# Designing a minibinder against an EthD domain-containing protein

The target is an EthD domain-containing protein from Pleosporales fungi, and the sequence shown may be one domain of it. Its site joins a helical surface to a loop and a strand, mixing charged side chains with hydrophobic ones.

Target sequence: MTTTPAKPGVIVTVLYKRTPNLHFNLSYYLSHHFPLAKKLWEPHGMTDGYMVVPKPDSEFAYTVTMHWKDIQAWEEATGDQEEMAELTGDVKNFTNEMPVFVVGNVVS

Starting binder, 81 residues: NETREEALARVRRKISRLINNLIYFLRQYGPDYSKEEIEGLLEAGDDDDDDDDEVAFYIRFYRSLLDYYYRAARELERELQ

The predicted pose of the binder on its target:
């Protein structure tokens, strides 16, 4: 007996470019930042998240794909001042580079 | 179904909330930035990233998130004219 996971309304993709100066502490991300993000954002409607290490020939060194119930869930989660302060304050602990954010409606 | 007018209003509210979140976050470093000051820093903070100042780091981080929304707002504004 299995259930089909609900299709997310929104996917947010976070992309870190492969640059010569990139420092990215994947171990810290997986053991601390990712669990923190799940703890804070799942109650708002983050339904899934994937930390991805693209192949070495990719322009991107790391990507994160987040599934959200809908746009309101994403905006509520990222609008909470204290939760956002906690998550953003942790960013310097795993990387020195800024990502690109893509926020998109799921249409299929 | 969200109309283009509704999307623009939502995007503008999100920009405002993110700026307020940045102001709130930066208070721990001392300054109590006005919205106008933060908007100026977001616009001016481009490629001078050899400074390890924590304030500059977080302004750059919020700019990367805000760039999506600024672009979205400009597109929607153009479409509605």
């Amino acid at each position: 007996m299995t259930t089909t996971p609900a299709k997310p309304g929104v996917i947010v993709t976070v992309l870190y470019k492969r640059t010569p100066n990139l420092h990215f502490n994947l171990s810290y991300y997986l053991s601390h930042h990712f669990p923190l993000a799940k703890k804070l954002w799942e109650p708002h409607g983050m339904t899934d998240g994937y930390m991805v290490v693209p192949k070495p020939d990719s322009e991107f060194a790391y990507t994160v794909t987040m599934h959200w119930k809908d746009i309101q869930a994403w905006e509520e989660a990222t609008g909470d001042q204290e939760e956002m302060a906690e998550l953003t304050g942790d960013v310097k602990n795993f990387t020195n580079e800024m990502p690109v954010f893509v926020v998109g409606n799921v249409v299929s | 179904n969200e109309t283009r007018e509704e999307a623009l209003a939502r995007v503008r509210r999100k920009i405002s909330r993110l700026i307020n979140n940045l102001i709130y976050f930066l208070r721990q470093y001392g300054p109590d930035y006005s919205k106008e000051e933060i908007e100026g820093l977001l616009e001016a903070g481009d490629d001078d990233d050899d400074d390890d100042d924590e304030v500059a780091f977080y302004i750059r981080f919020y700019r990367s998130l805000l760039d999506y929304y600024y672009r979205a707002a400009r597109e929607l504004e153009r479409e509605l004219q």

At the start, binder helix 1 lies along the target from Ile71 to Gly89, while helix 3 mainly covers Thr88 to Val103. All structures and binding changes here are computed, not measured. Each design makes swaps in the baseline, the best binder so far.

1. The first design combines F57R and Y68H in helix 3. Binder Phe57 rests against target Val91, Lys92, Asn96 and Met98, while binder Tyr68 touches target Val102 and Val103 and hydrogen-bonds to the latter's backbone. Calculations indicate that the pair strongly disfavors complex formation. No reliable bound arrangement emerges. Polar replacements probably suit these largely hydrophobic patches poorly, though neither swap can be blamed alone.

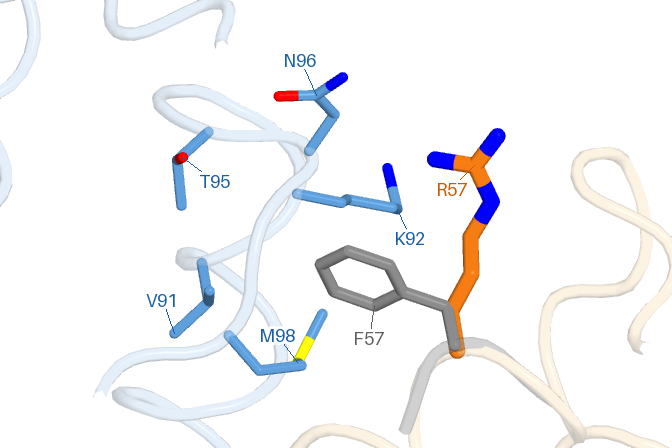
F57R laid onto the earlier design's pose, with the old side chain gray, the new one orange, and target Val91, Lys92, Asn96 and Met98 blue. Only one of the repeated predictions is pictured each time, with dashes for its possible hydrogen bonds; a bond that most other predictions lack is treated as absent in the text.

2. D49P alters a loop aspartate with no stable target contact, and Y58S removes a helix 3 ring lying against target Thr88, Gly89 and Lys92. Against the baseline, the design is predicted to be better, and both swaps are kept. Binder Pro49 grazes target Asn21 and Glu97, while Ser58 has no lasting partner. The ring seems dispensable, and proline may stiffen the loop.

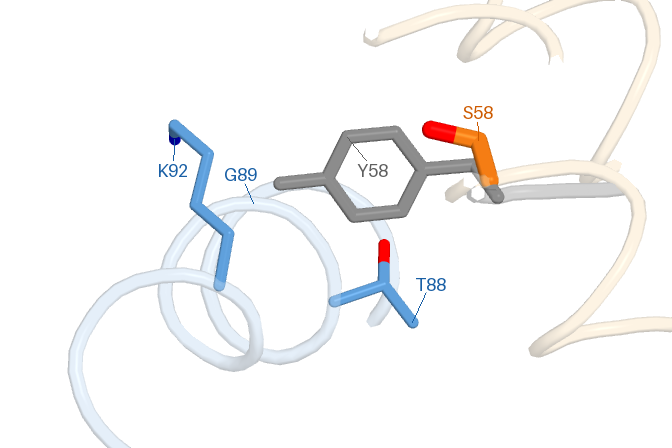
Y58S beside target Thr88, Gly89 and Lys92.

3. L18T changes a helix 1 leucine that brushes target Thr78, and E54Y replaces a helix 3 glutamate salt-bridged to target Lys92. The variant's predicted grip is far looser than before. It cannot be placed on the target with confidence. Losing the charge pair could be responsible, as could threonine's weaker support for a helix.

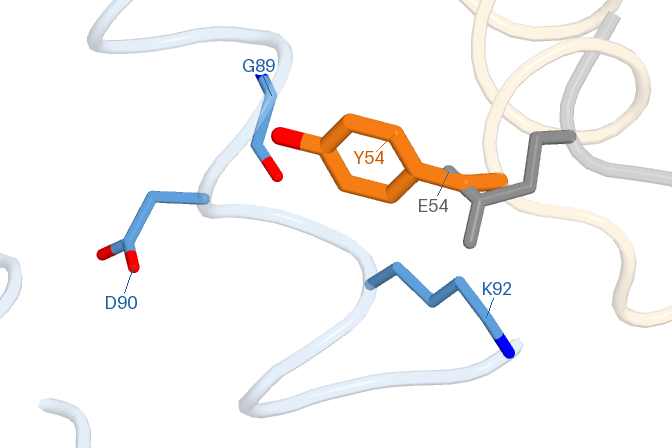
E54Y with target Gly89, Asp90 and Lys92.

4. E54H replaces the same partner of target Lys92, while Y69Q removes a helix 3 tyrosine hydrogen-bonded to target Trp74. With these swaps, the complex is predicted to form much less readily. The bound geometry is again uncertain. Both designs lacking binder Glu54 fare badly, suggesting that its charge matters, but each includes a second swap.

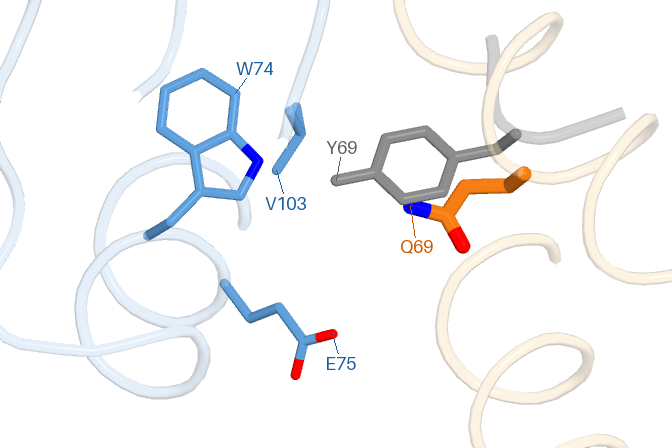
Y69Q with target Trp74, Glu75 and Val103.

5. F25L shrinks a helix 1 residue touching target Ala85, Thr88 and Gly89, and S64A removes a helix 3 hydroxyl beside target Pro99. So edited, the binder is expected to bind more strongly, and it becomes the baseline. Binder Leu25 retains target Ala85, and binder Ala64 lightly meets target Met98, Pro99 and Phe101. Small, nonpolar and helix-favoring, alanine plausibly suits this patch, although either swap could supply the gain.

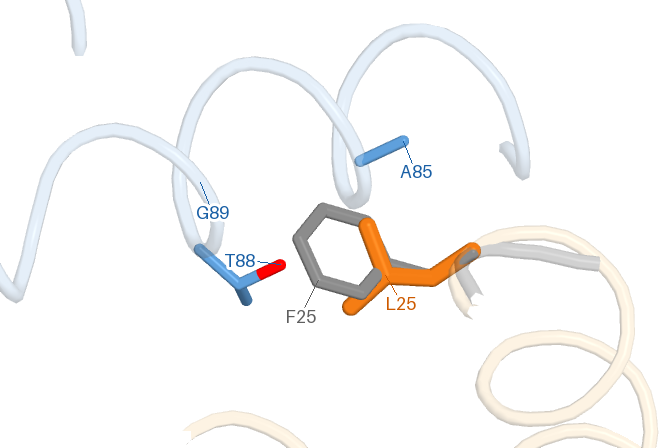
F25L beside target Ala85, Thr88 and Gly89.

6. S58H and A64V enlarge two helix 3 residues: a serine without a regular partner, and the alanine skimming target Met98, Pro99 and Phe101. Calculations indicate that this disfavors complex formation. Binder His58 reaches target Gly89 and Lys92, and Val64 presses on the target's Met98 and Phe101, but binder Pro49 leaves target Asn96 and Glu97. Added bulk may shift how the binder sits.

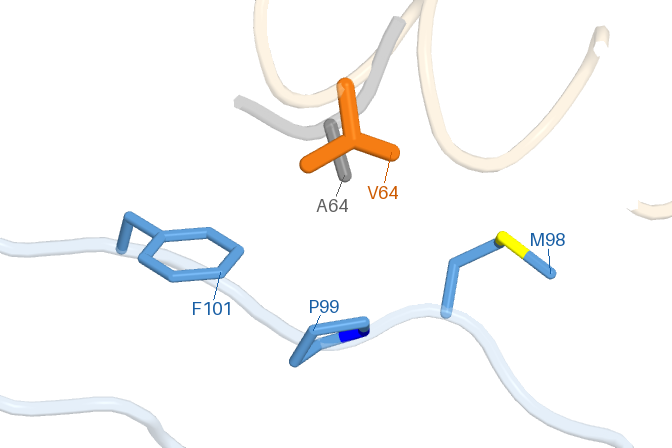
A64V with target Met98, Pro99 and Phe101.

7. N20R and N21A replace neighboring helix 1 asparagines. Both contact target Gln81, and the second also hydrogen-bonds to the backbone of target Thr78. Relative to the baseline, the computed result is worse. Both new residues only brush target Gln81. Alanine's side chain cannot hydrogen-bond, which offers a likely explanation, though the effects are not separated here.

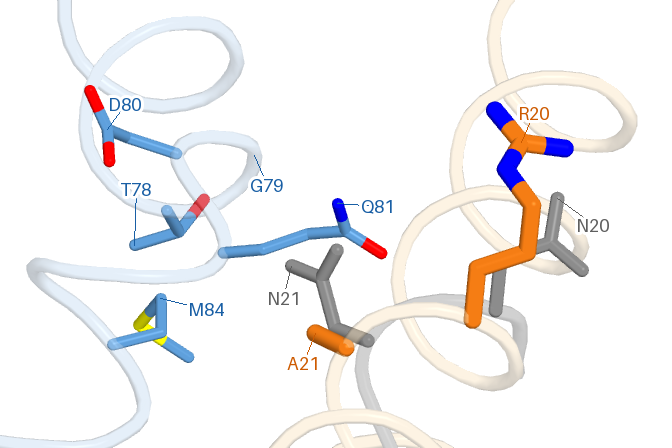
N21A and N20R near target Thr78, Gly79, Asp80, Gln81 and Met84.

8. A64V is now made alone, at the alanine facing target Met98, Pro99 and Phe101. The variant's modelled grip is looser than before. Valine sits against target Met98 and Phe101, and binder Pro49 again loses its contacts with the target loop. A branched side chain probably needs more room than this position offers, and valine also favors helices less than alanine does.

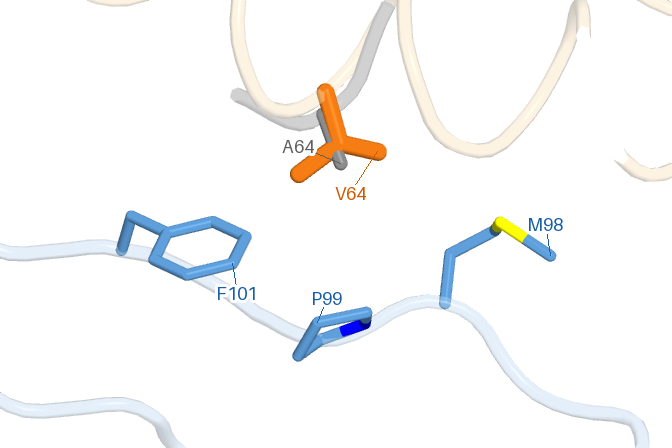
A64V facing target Met98, Pro99 and Phe101.

9. Q28R changes a helix 1 glutamine just reaching target Ala85, and A64L lengthens the alanine beside target Met98, Pro99 and Phe101. After these swaps, the complex is expected to form far less readily. Binder Arg28 grazes target Glu82 and Ala85, while Leu64 meets only the target's Met98. Binder Asn21 trades its bond to target Thr78 for one to Gln81. Crowding at position 64 would fit, though arginine may contribute.

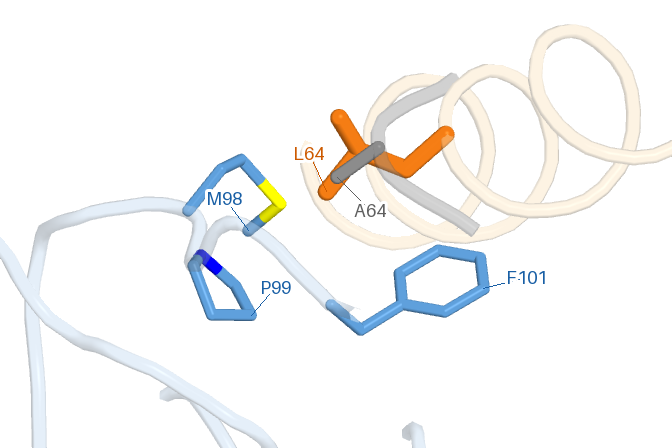
A64L with target Met98, Pro99 and Phe101.

10. R10H and L25Q alter helix 1, where the arginine forms a salt bridge with target Glu75 and the leucine touches target Ala85. With both swaps, the binder is predicted to bind less strongly. Histidine hydrogen-bonds to target Glu75, and glutamine keeps target Ala85 while bonding to Thr88. These bonds may not repay the loss of a charge pair and a nonpolar side chain.

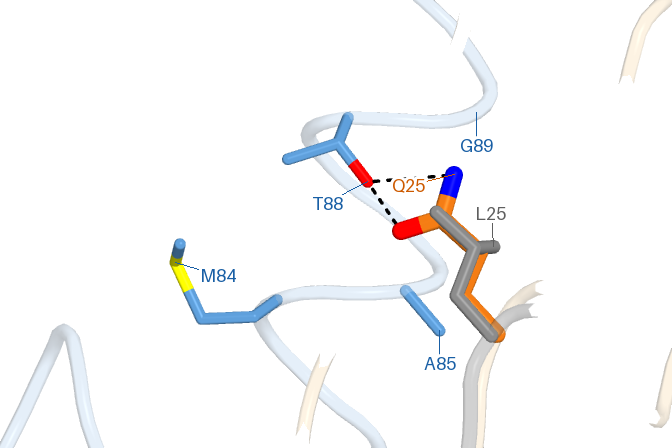
L25Q near target Met84, Ala85, Thr88 and Gly89.

11. Y24L replaces a helix 1 tyrosine spanning target Gln81, Glu82 and Ala85. Calculations indicate that the swap favors complex formation, and it joins the baseline. Leucine touches only target Gln81, while binder Tyr69 gains packing against target Glu75. The contacts do not readily explain the gain; a smaller, helix-favoring residue may let the binder settle better.

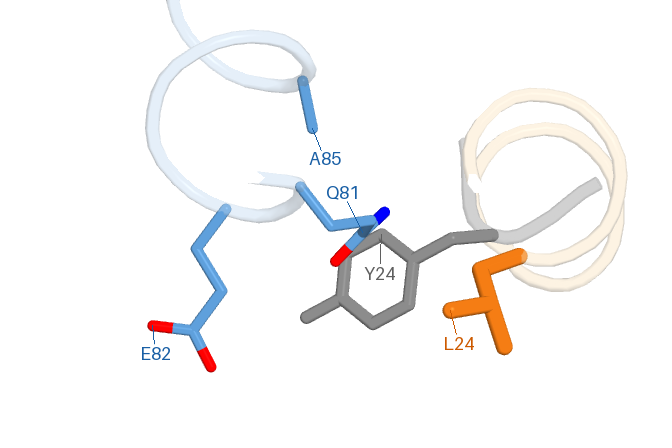
Y24L beside target Gln81, Glu82 and Ala85.

12. K35P changes a helix 2 lysine with no persistent target contact, and A64V changes the alanine now resting on target Phe101. Against the new baseline, the prediction is far worse. Proline finds no partner either, while valine adds target Met98 and binder Pro49 loses target Glu97. Proline might disturb its helix, but valine is already suspect by itself.

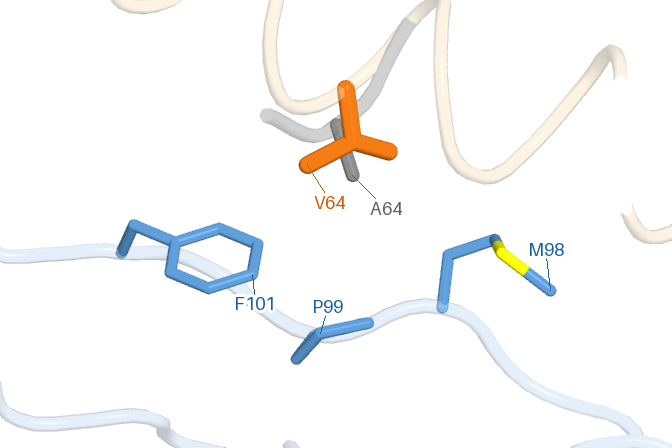
A64V near target Met98, Pro99 and Phe101.

13. N21A is paired with S58H. Binder Asn21 now hydrogen-bonds to the backbone of target Gly79 and touches Gln81, while binder Ser58 remains unengaged. The variant's computed grip is looser than before. Alanine keeps only target Gln81, histidine meets target Thr88, and binder Arg17 loses target Glu76 and Gly79. The asparagine may help hold this polar stretch of helix 1 in place.

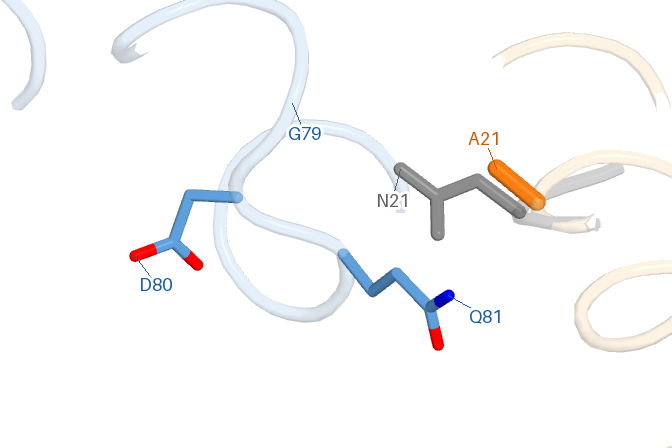
N21A with target Gly79, Asp80 and Gln81.

14. S58H alone replaces the helix 3 serine, which lacks a stable target contact. The complex is predicted to form about as readily, so the baseline stays. Histidine touches target Thr88, while binder Phe57 loses target Asn96. Contact from position 58 appears to add little, which points to N21A as the likely liability in the preceding design.

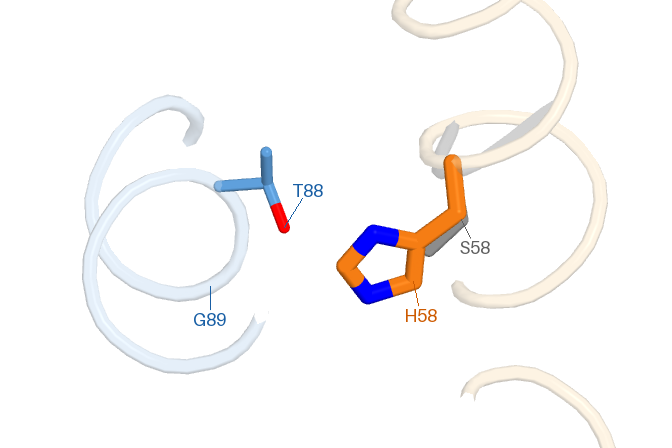
S58H beside target Thr88 and Gly89.

15. N20R alone changes a helix 1 asparagine that has no lasting target contact in this baseline. The edited binder is expected to bind about as strongly, and the swap is not kept. Arginine also finds no partner, and binder Arg17 loses its salt bridge to target Glu76 at little apparent cost. This again implicates N21A, now in design 7, although that baseline differs.

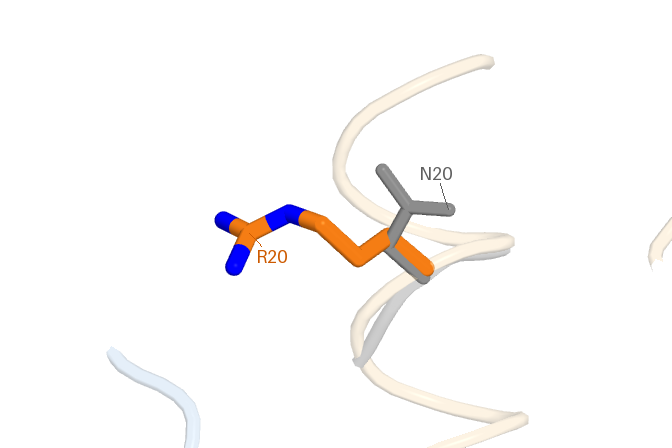
N20R, with no target residue near enough to be drawn.

16. N21A and L22A trim two helix 1 residues, the asparagine contacting target Gly79 and Gln81 and a leucine without a regular target partner. Calculations indicate that the pair greatly disfavors complex formation. Binder Ala21 keeps target Gln81, but the bonds from binder positions 17 and 21 to target Gly79 disappear. Binder Ala22 remains unengaged, so any added penalty may reflect poorer packing within the binder.

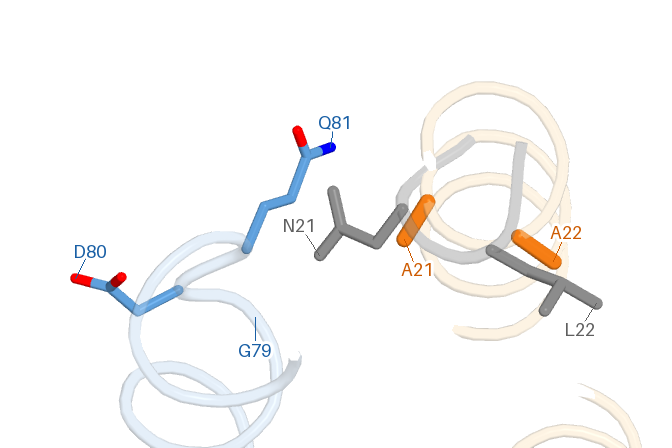
N21A and L22A near target Gly79, Asp80 and Gln81.

17. A7E adds a charge at a helix 1 position with no stable target contact, while A64V replaces the alanine against target Phe101. Compared with the baseline, the modelled outcome is worse. Glutamate gains no partner, and valine meets target Met98 and Phe101. Binder Pro49 loses target Glu97, and binder Glu54 loses packing against target Lys92, consistent with valine nudging the binder out of position.

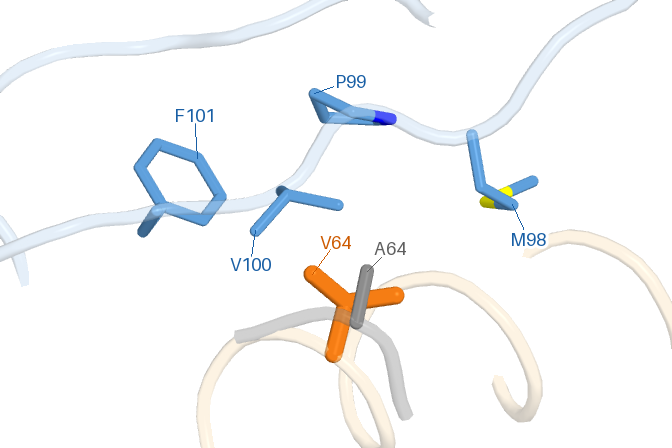
A64V with target Met98, Pro99, Val100 and Phe101.

18. A64V is made alone on this baseline, where the alanine touches target Phe101. The variant's predicted grip is much looser than before. Valine again adds target Met98 as binder Pro49 parts from target Glu97, supporting the inference of a cramped position. This swap could account for design 12 without K35P. The contacts do not explain why the penalty is milder alongside A7E.

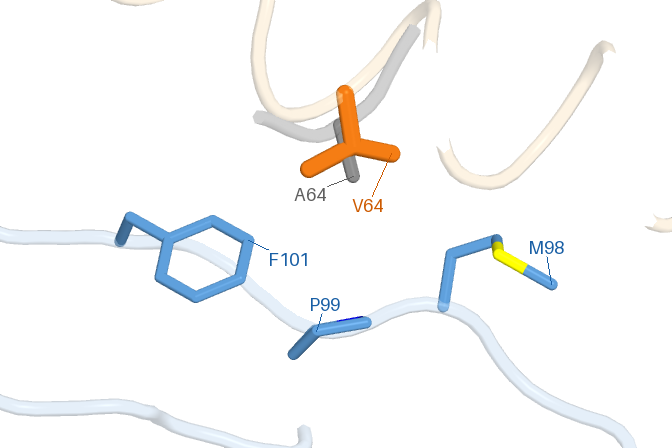
A64V beside target Met98, Pro99 and Phe101.

19. F57K replaces the helix 3 ring nestled among target Val91, Lys92, Asn96 and Met98. Upon this swap, the complex is predicted to form far less readily. Lysine retains only target Lys92, a like charge, and binder Phe61 loses target Met98. Together with the arginine in design 1, this suggests that the patch needs hydrophobic cover and tolerates positive charge poorly.

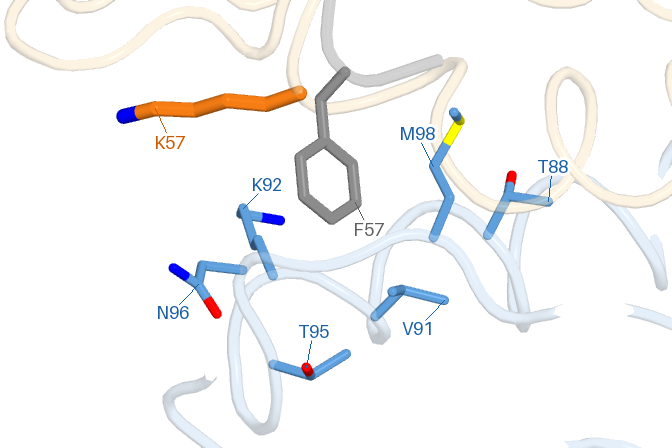
F57K among target Thr88, Val91, Lys92, Thr95, Asn96 and Met98.

The best binder overall is design 11, carrying Y24L, F25L, D49P, Y58S and S64A. It is predicted to be far better than the start, with a confidently modelled interface.

Final sequence: NETREEALARVRRKISRLINNLILLLRQYGPDYSKEEIEGLLEAGDDDPDDDDEVAFSIRFYRALLDYYYRAARELERELQ

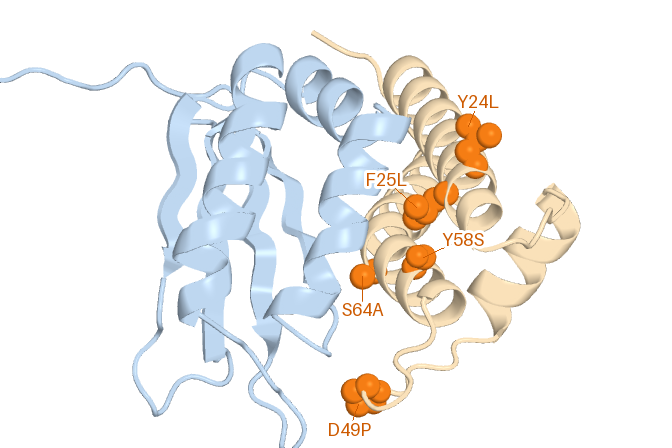
The whole final complex, with the target pale blue, the binder pale orange, and side chains that differ from the start as orange spheres.

The predictions favor a hydrophobic face on helix 3. Binder Phe57 and Phe61 cover target Val91 and Met98, while binder Ala64 and Leu65 meet target Phe101. Single swaps support keeping phenylalanine at 57 and alanine at 64. Paired swaps suggest, less firmly, retaining binder Glu54 opposite target Lys92, and binder Tyr68 and Tyr69 for hydrogen bonds to target Val103 and Trp74.

On helix 1, they favor polar partners, with binder Arg10 facing target Glu75 and binder Asn21 bonding to the target backbone, followed by leucines at 24 and 25. Of these, only Leu24 is tested alone, and the loop's Pro49 likewise shares its credit with Ser58. The changes to avoid are positive charge at binder position 57, extra bulk at 64 and, probably, loss of the hydrogen-bonding side chain at 21. Larger residues are no sure route to stronger predicted binding, since every improved design here makes an interface side chain smaller.